The target is a nonstructural protein from Microviridae sp., possibly a single domain of it: MQKVICSVRDITANVYSNPFTSQNVQTAMRDFAHACRDEASQLFKNPEDFQLFQLGTFDDDLGVIVGSEPKLVANATQFSLSKGE

The starting antibody Fv, numbered sequentially along each chain (H: marks heavy, L: light, and target residues have no prefix): VH: DVQLQESGPSLVKPSQTLSLTCSVTGDSVDYLLSSWIRKFPGNRLEYMGYVIIEDYKHYNPSLKSRISITRDTSKNQYYLDLNSVTTEDTATYYCANLLQGYWGQGTLVTVSA VL: DIVLTQSPATLSVTPGNSVSLSCRASQSVSSYLHWYQQKSHESPRLLIKYASTRDSGIPSRFRGRGRGTRFRLSINSVETEDFGMYFCQQDYTRTVTFGGGTKLEIK

Folding the sequences together gives this model.
Amino acid sequence: MQKVICSVRDITANVYSNPFTSQNVQTAMRDFAHACRDEASQLFKNPEDFQLFQLGTFDDDLGVIVGSEPKLVANATQFSLSKGE
Amino acid sequence: DVQLQESGPSLVKPSQTLSLTCSVTGDSVDYLLSSWIRKFPGNRLEYMGYVIIEDYKHYNPSLKSRISITRDTSKNQYYLDLNSVTTEDTATYYCANLLQGYWGQGTLVTVSA
Amino acid sequence: DIVLTQSPATLSVTPGNSVSLSCRASQSVSSYLHWYQQKSHESPRLLIKYASTRDSGIPSRFRGRGRGTRFRLSINSVETEDFGMYFCQQDYTRTVTFGGGTKLEIK
Repeated sequence: MQKVICSVRDITANVYSNPFTSQNVQTAMRDFAHACRDEASQLFKNPEDFQLFQLGTFDDDLGVIVGSEPKLVANATQFSLSKGE
Repeated sequence: DVQLQESGPSLVKPSQTLSLTCSVTGDSVDYLLSSWIRKFPGNRLEYMGYVIIEDYKHYNPSLKSRISITRDTSKNQYYLDLNSVTTEDTATYYCANLLQGYWGQGTLVTVSA
Repeated sequence: DIVLTQSPATLSVTPGNSVSLSCRASQSVSSYLHWYQQKSHESPRLLIKYASTRDSGIPSRFRGRGRGTRFRLSINSVETEDFGMYFCQQDYTRTVTFGGGTKLEIK
């Protein structure tokens, strides 16, 4: 199975979070969107600082990681607060 | 290779609804940030709105709730409906992903009696 | 809404010379400022993203700089294919806005 490897970038600190895997980009984006709505999270408090990136893939049958140039998937500001605006 | 292609009528009468389709290839509309932008005569660009995963959406307040953006993930398409059009809605309409900088070729829509 | 004011409205230049285009935001947009080129009868082409990063395939003669409210696009040694409209765009807020454009024309 090929999974995606993602990370959250803090633009102000210019650093990427510890990478994590997701089933696919859709799952990673859904989890990111939910984190952006969590009022306790920094993504909710300072959405302009955070971006979701895909960094590569992970094949869990072969144990192989393939990296790529970071690809921007979403800005946290896209999921800020107001439903149905 | 993401490609966006607008389709729909080129002429719409005042007071009617303008309906456009964006067909997407090379990526899934399910998670692609799916925007509509228009360019008026005189080269002024206006952001209209977007929809993204789980129907997160935003509309430009200037469109006064006349706008609806929807999508059909099974067809890999998304749509613009702009209600109660006037001649001031005459513009070239683009579907676009502003996050990655992908744009369709644009379609000119003229609103006239 | 964040207003982006571009200047000059028109800029005449002889090929080979360098130019600088201005975009001013009515409030800070951090680095969420992007530059597009649009030639007649073409779709906008992304040149610079996040103030200073060239998009893939964009020649190095295009350079962006700025942060906050003041941004510039520089074109060193303008080539004949560079003539056309240039727009800045911000997505710091959910309501995306565009500048009024600068027309780069041959003189």

All structures and binding outcomes here come from computation, not measurement.

The first variant, H:p.Ile52Phe/H:p.Ile53Phe, is predicted to bind about as well as the starting design. Both CDR-H2 isoleucines lie against Met29 and Phe79, with H:Ile53 also touching Gln26. The rings keep these contacts, while H:Phe52 adds Ala74 and Gln78 and H:Phe53 adds Arg30. However, H:Asp30 and H:Glu54 lose their packing against Gln26 and Arg30, respectively, so gains and losses may cancel. The starting design remains the incumbent, the best so far.

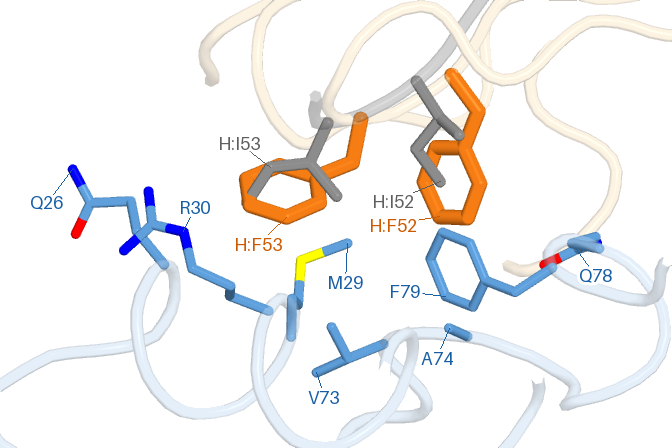
H:p.Ile52Phe/H:p.Ile53Phe near Gln26, Met29, Arg30 and Phe79, with old side chains in gray, new ones in orange and target residues in blue. The close-ups each come from a single predicted structure, whose polar contacts are dashed; some don't hold up in repeat predictions, and the text doesn't count them.

With H:p.Ile52Phe/H:p.Asp55Glu, the antibody is expected to be a stronger binder. H:Phe52 keeps Met29 and Phe79 and extends to Gln26 and Arg30 on a target helix, while H:Leu33 picks up Met29 and Phe79. H:Asp55 had no lasting contact, and the longer glutamate only grazes Arg37. A ring plausibly fills this greasy patch better, though the mutations' effects cannot be separated. Both are carried forward.

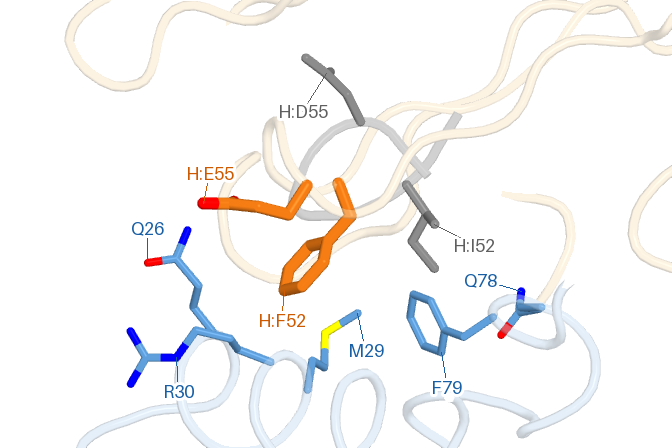
H:p.Ile52Phe/H:p.Asp55Glu, with target residues including Gln26, Met29, Arg30 and Phe79.

Adding H:p.Ile53Phe to this incumbent makes it less likely to bind, by the model. The ring keeps the isoleucine's contacts with Gln26 and Arg30 and adds Met29 and Phe79, but the pose shifts. H:Leu33 loses Met29 and H:Asp30 loses Gln26. The adjacent rings may be competing for one patch in this setting, and H:Ile53 stays.

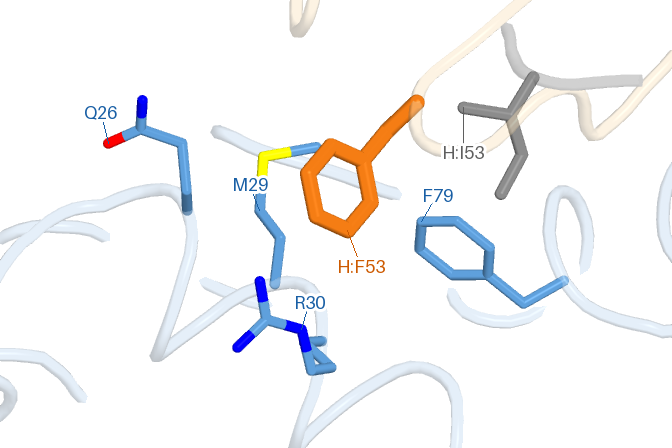
H:p.Ile53Phe beside Gln26, Met29, Arg30 and Phe79, with the old binder overlaid on the new pose.

H:p.Tyr50Gln/H:p.Ile53Val is predicted to bind worse. H:Tyr50, in CDR-H2, hydrogen-bonds to the backbone of Gln78, which glutamine merely brushes. The shorter H:Val53 keeps Gln26 but loses Arg30, and nearby H:Leu33 slips off Gln78 and Phe79. Either smaller side chain could be responsible, and neither is kept.

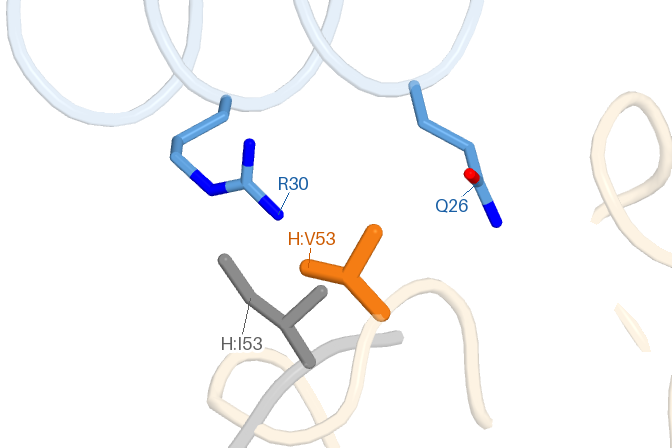
H:p.Ile53Val next to Gln26 and Arg30.

Next comes H:p.Phe52Tyr, which is expected to be a much weaker binder. The phenylalanine sits among Gln26, Met29, Arg30 and Phe79, but with tyrosine no reliable binding arrangement emerges, so there are no new contacts to compare. Perhaps the added hydroxyl lacks room, or would be buried without a hydrogen-bond partner. H:Phe52 remains.

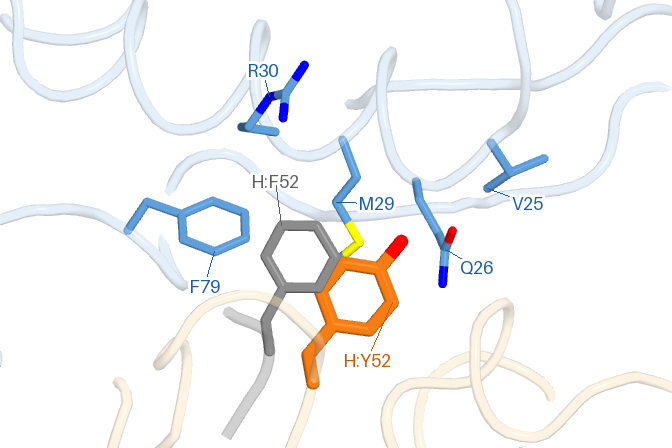
H:p.Phe52Tyr with Val25, Gln26, Met29, Arg30 and Phe79.

In CDR-H1, H:p.Leu33Tyr lowers the modelled likelihood of binding. Leucine touches Met29, Gln78 and Phe79, whereas tyrosine retains only Gln78. Its neighbors suffer too: H:Tyr50 loses its backbone hydrogen bond, and H:Phe52 leaves Gln26 and Arg30. A long, rigid side chain seems to crowd a spot that suits compact leucine, so the incumbent is unchanged.

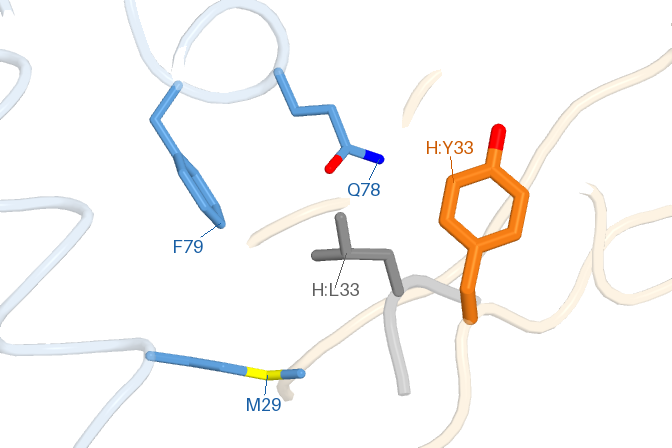
H:p.Leu33Tyr alongside Met29, Gln78 and Phe79.

The variant H:p.Tyr56Phe/H:p.Gln100Tyr is predicted to bind better. In CDR-H2, H:Phe56 gives up tyrosine's hydrogen bond to the His34 backbone but rests against His34 instead, while keeping Ala33, Arg37 and Phe79. In CDR-H3, H:Tyr100 preserves glutamine's hydrogen bond to the backbone of Leu72, on a target strand, and also leans on Lys71. Aromatic rings can pair well with the hydrocarbon stems of lysine and arginine, so either mutation may help. Both join the incumbent.

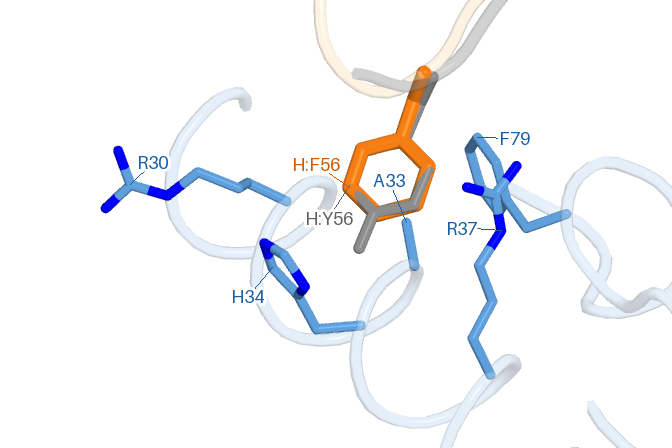
H:p.Tyr56Phe among Arg30, Ala33, His34, Arg37 and Phe79.

H:p.Tyr100His is expected to give a weaker binder. Histidine keeps the bond to the Leu72 backbone and nestles against that residue, but loses Lys71, which now forms a salt bridge with H:Asp27. Elsewhere, H:Tyr31 and H:Ile53 lose Gln26. The backbone bond alone apparently does not account for tyrosine's value, and its larger ring may matter. Tyrosine is retained.

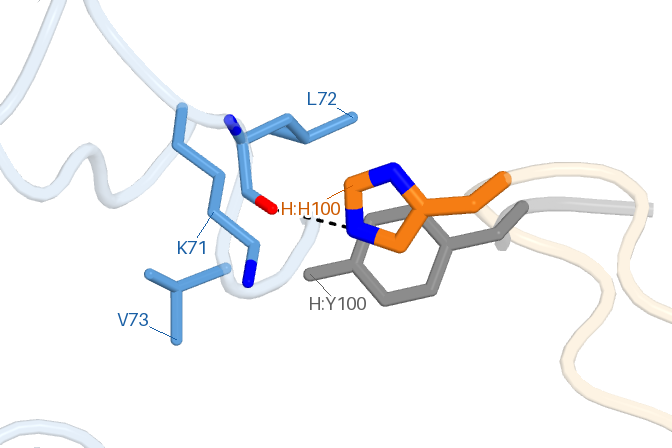
H:p.Tyr100His by Lys71, Leu72 and Val73.

By the model, H:p.Leu99Ile/L:p.Tyr32His is far less likely to bind. In CDR-H3, isoleucine branches closer to the backbone than leucine does, and it keeps Leu72 but trades Val73 for Gln78. In CDR-L1, histidine maintains tyrosine's packing and backbone hydrogen bond with Glu48, yet no longer reaches Asn75 or Thr77. Both changes thin out contact with this stretch of the target, though their shares of the loss are unknown. Both are discarded.

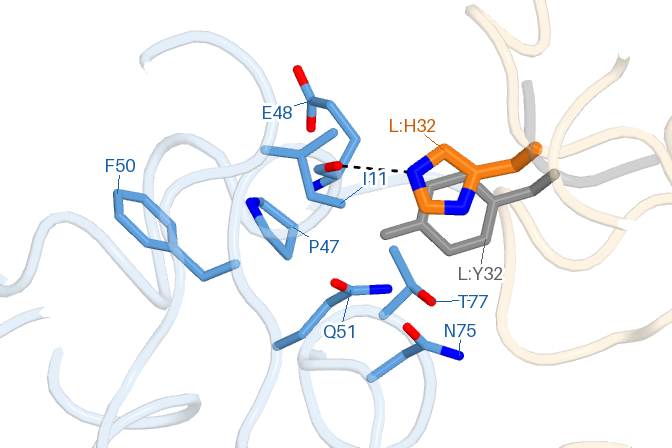
L:p.Tyr32His, with target residues including Glu48, Asn75 and Thr77.

The single CDR-L2 mutation L:p.Tyr50Asn is predicted to bind much worse. Tyrosine lies against Leu72 and hydrogen-bonds to Asn75, while asparagine does neither and only skims Gln51. Asparagine can form hydrogen bonds too, but it is probably too short to make this one and offers little nonpolar surface. L:Tyr50 stays.

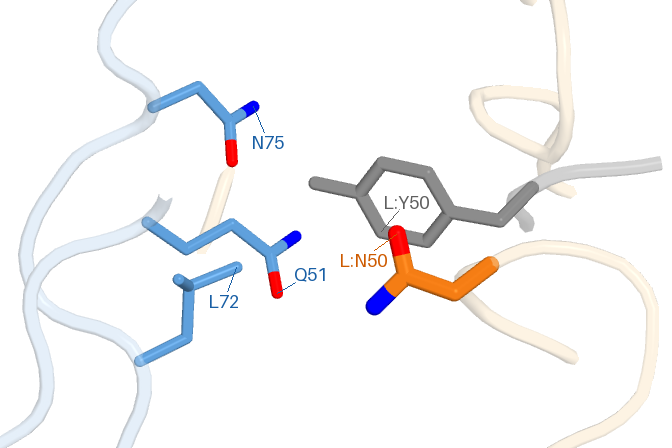
L:p.Tyr50Asn near Gln51, Leu72 and Asn75.

A much weaker binder is expected from H:p.Glu55Asp/H:p.Tyr100Asn. H:Glu55 lightly touches Arg30, His34 and Arg37, but the shorter aspartate makes no stable contact. H:Asn100, like histidine before it, holds the Leu72 backbone and loses Lys71. H:Phe52 also pulls away from Gln26 and Arg30. Reduced reach at either position could explain the drop, and the incumbent stands.

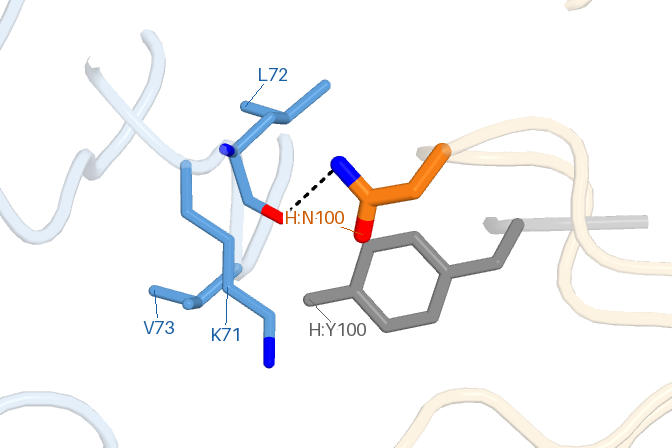
H:p.Tyr100Asn beside Lys71, Leu72 and Val73.

H:p.Ile53Phe returns, now alongside H:Phe56 and H:Tyr100, and the variant is more likely to bind, by the model. This time the ring touches just what isoleucine did, Gln26 and Arg30, without spreading to Met29 and Phe79. H:Glu55 gains a salt bridge with Arg30, although H:Tyr31 loses Gln26 and H:Leu33 loses Gln78. The ring may help position Arg30 for that bridge. This variant becomes the incumbent, and shows that a mutation's predicted effect can reverse when other positions change.

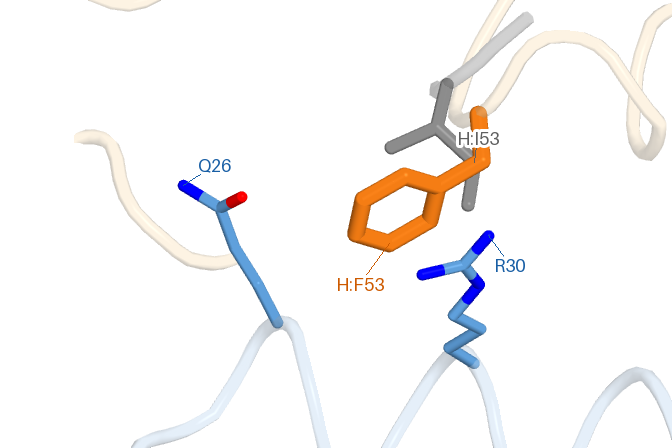
H:p.Ile53Phe with Gln26 and Arg30.

With H:p.Phe53Trp/H:p.Tyr100Ile, binding is predicted to be far worse. Tryptophan still meets Gln26 and Arg30, but the salt bridge from H:Glu55 disappears. H:Ile100 loses the hydrogen bond to the Leu72 backbone and makes no lasting contact in its place. The bulkier ring may disturb Arg30, the loss at Leu72 may dominate, or both may contribute. Neither mutation is adopted.

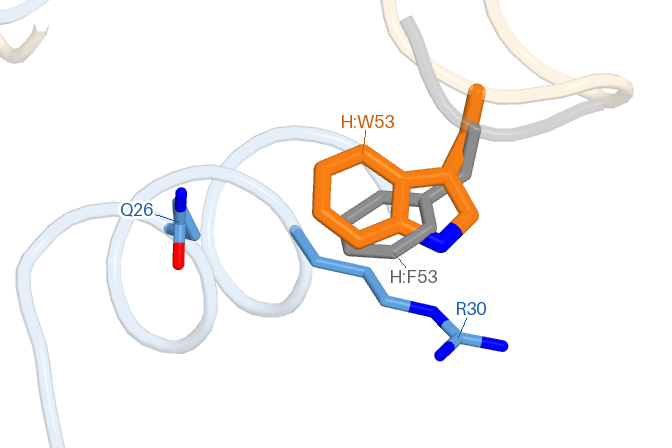
H:p.Phe53Trp next to Gln26 and Arg30.

H:p.Glu55Tyr/L:p.Tyr50Asn is expected to be a far weaker binder. Replacing the glutamate removes its negative charge, its salt bridge with Arg30 and its hydrogen bond to His34, leaving only glancing contact with them. L:Asn50 again loses the bond to Asn75. Because that light-chain mutation was very costly on its own, the result says little about H:Tyr55 itself. The incumbent is kept.

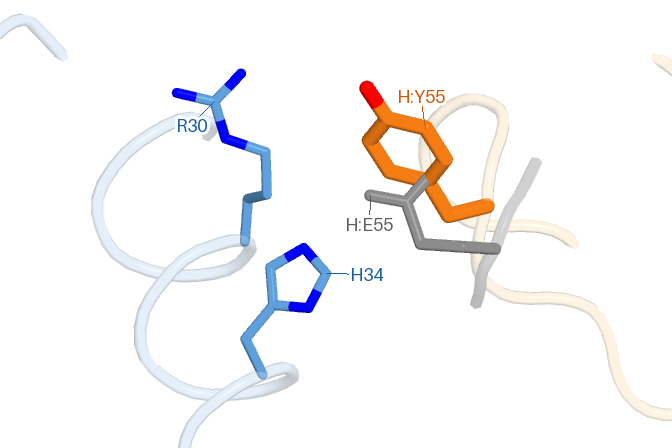
H:p.Glu55Tyr near Arg30 and His34.

The model rates H:p.Tyr50His/H:p.Phe56Met much less likely to bind. The shorter H:His50 loses tyrosine's hydrogen bond to the Gln78 backbone. H:Met56 keeps Phe79 but gives up Ala33, His34 and Arg37, suggesting that a flexible chain covers this helix less well than a flat ring. The salt bridge to Arg30 also goes. The two mutations' effects cannot be untangled, and neither is kept.

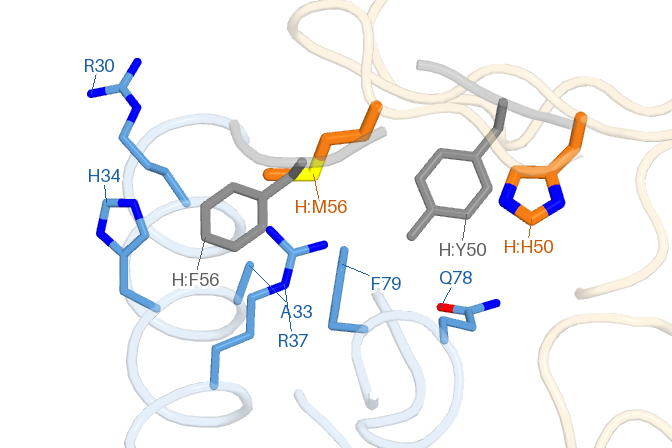
H:p.Tyr50His/H:p.Phe56Met, with target residues including Ala33, His34, Arg37, Gln78 and Phe79.

The best design overall carries H:p.Ile52Phe/H:p.Ile53Phe/H:p.Asp55Glu/H:p.Tyr56Phe/H:p.Gln100Tyr. It is predicted to bind far better than the starting antibody, with a confidently modelled interface.

Its sequence is: VH: DVQLQESGPSLVKPSQTLSLTCSVTGDSVDYLLSSWIRKFPGNRLEYMGYVFFEEFKHYNPSLKSRISITRDTSKNQYYLDLNSVTTEDTATYYCANLLYGYWGQGTLVTVSA VL: DIVLTQSPATLSVTPGNSVSLSCRASQSVSSYLHWYQQKSHESPRLLIKYASTRDSGIPSRFRGRGRGTRFRLSINSVETEDFGMYFCQQDYTRTVTFGGGTKLEIK

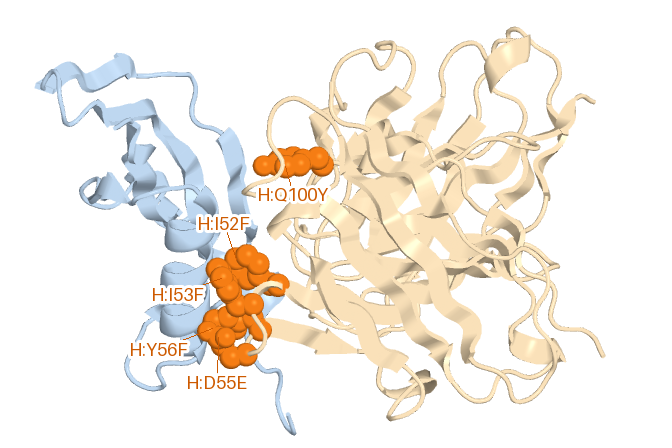
The whole final complex, with the target in pale blue, the binder in pale orange and side chains that differ from the start as orange spheres.

Against this target, the predictions favor an aromatic CDR-H2 covering Phe79 and the helix from Gln26 to Arg37. That means H:Phe52 over Met29, Arg30 and Phe79, H:Phe56 along Ala33, His34 and Arg37, and compact H:Leu33 from CDR-H1 beside Phe79. H:Phe53 at Gln26 and Arg30 helps only once H:Phe56 and H:Tyr100 are present. H:Glu55 supplies an acid long enough to reach Arg30 and His34, although it was never tested alone.

Elsewhere, the predictions favor tyrosines, which combine reach, a broad ring and hydrogen bonding: H:Tyr50 at the Gln78 backbone, H:Tyr100 at the Leu72 backbone, L:Tyr32 at the Glu48 backbone and L:Tyr50 at Asn75. H:Leu99 provides nonpolar contact with Leu72 and Val73. L:Arg94, never varied, bonds to the Ser80 backbone and pairs with Glu85, but sits near the like-charged Arg37.

The clearest things to avoid, each predicted to weaken binding on its own, are tyrosine in place of H:Phe52 or H:Leu33, histidine in place of H:Tyr100 and asparagine in place of L:Tyr50. More broadly, every variant that swapped one of those hydrogen-bonding tyrosines for a smaller residue is predicted to bind worse.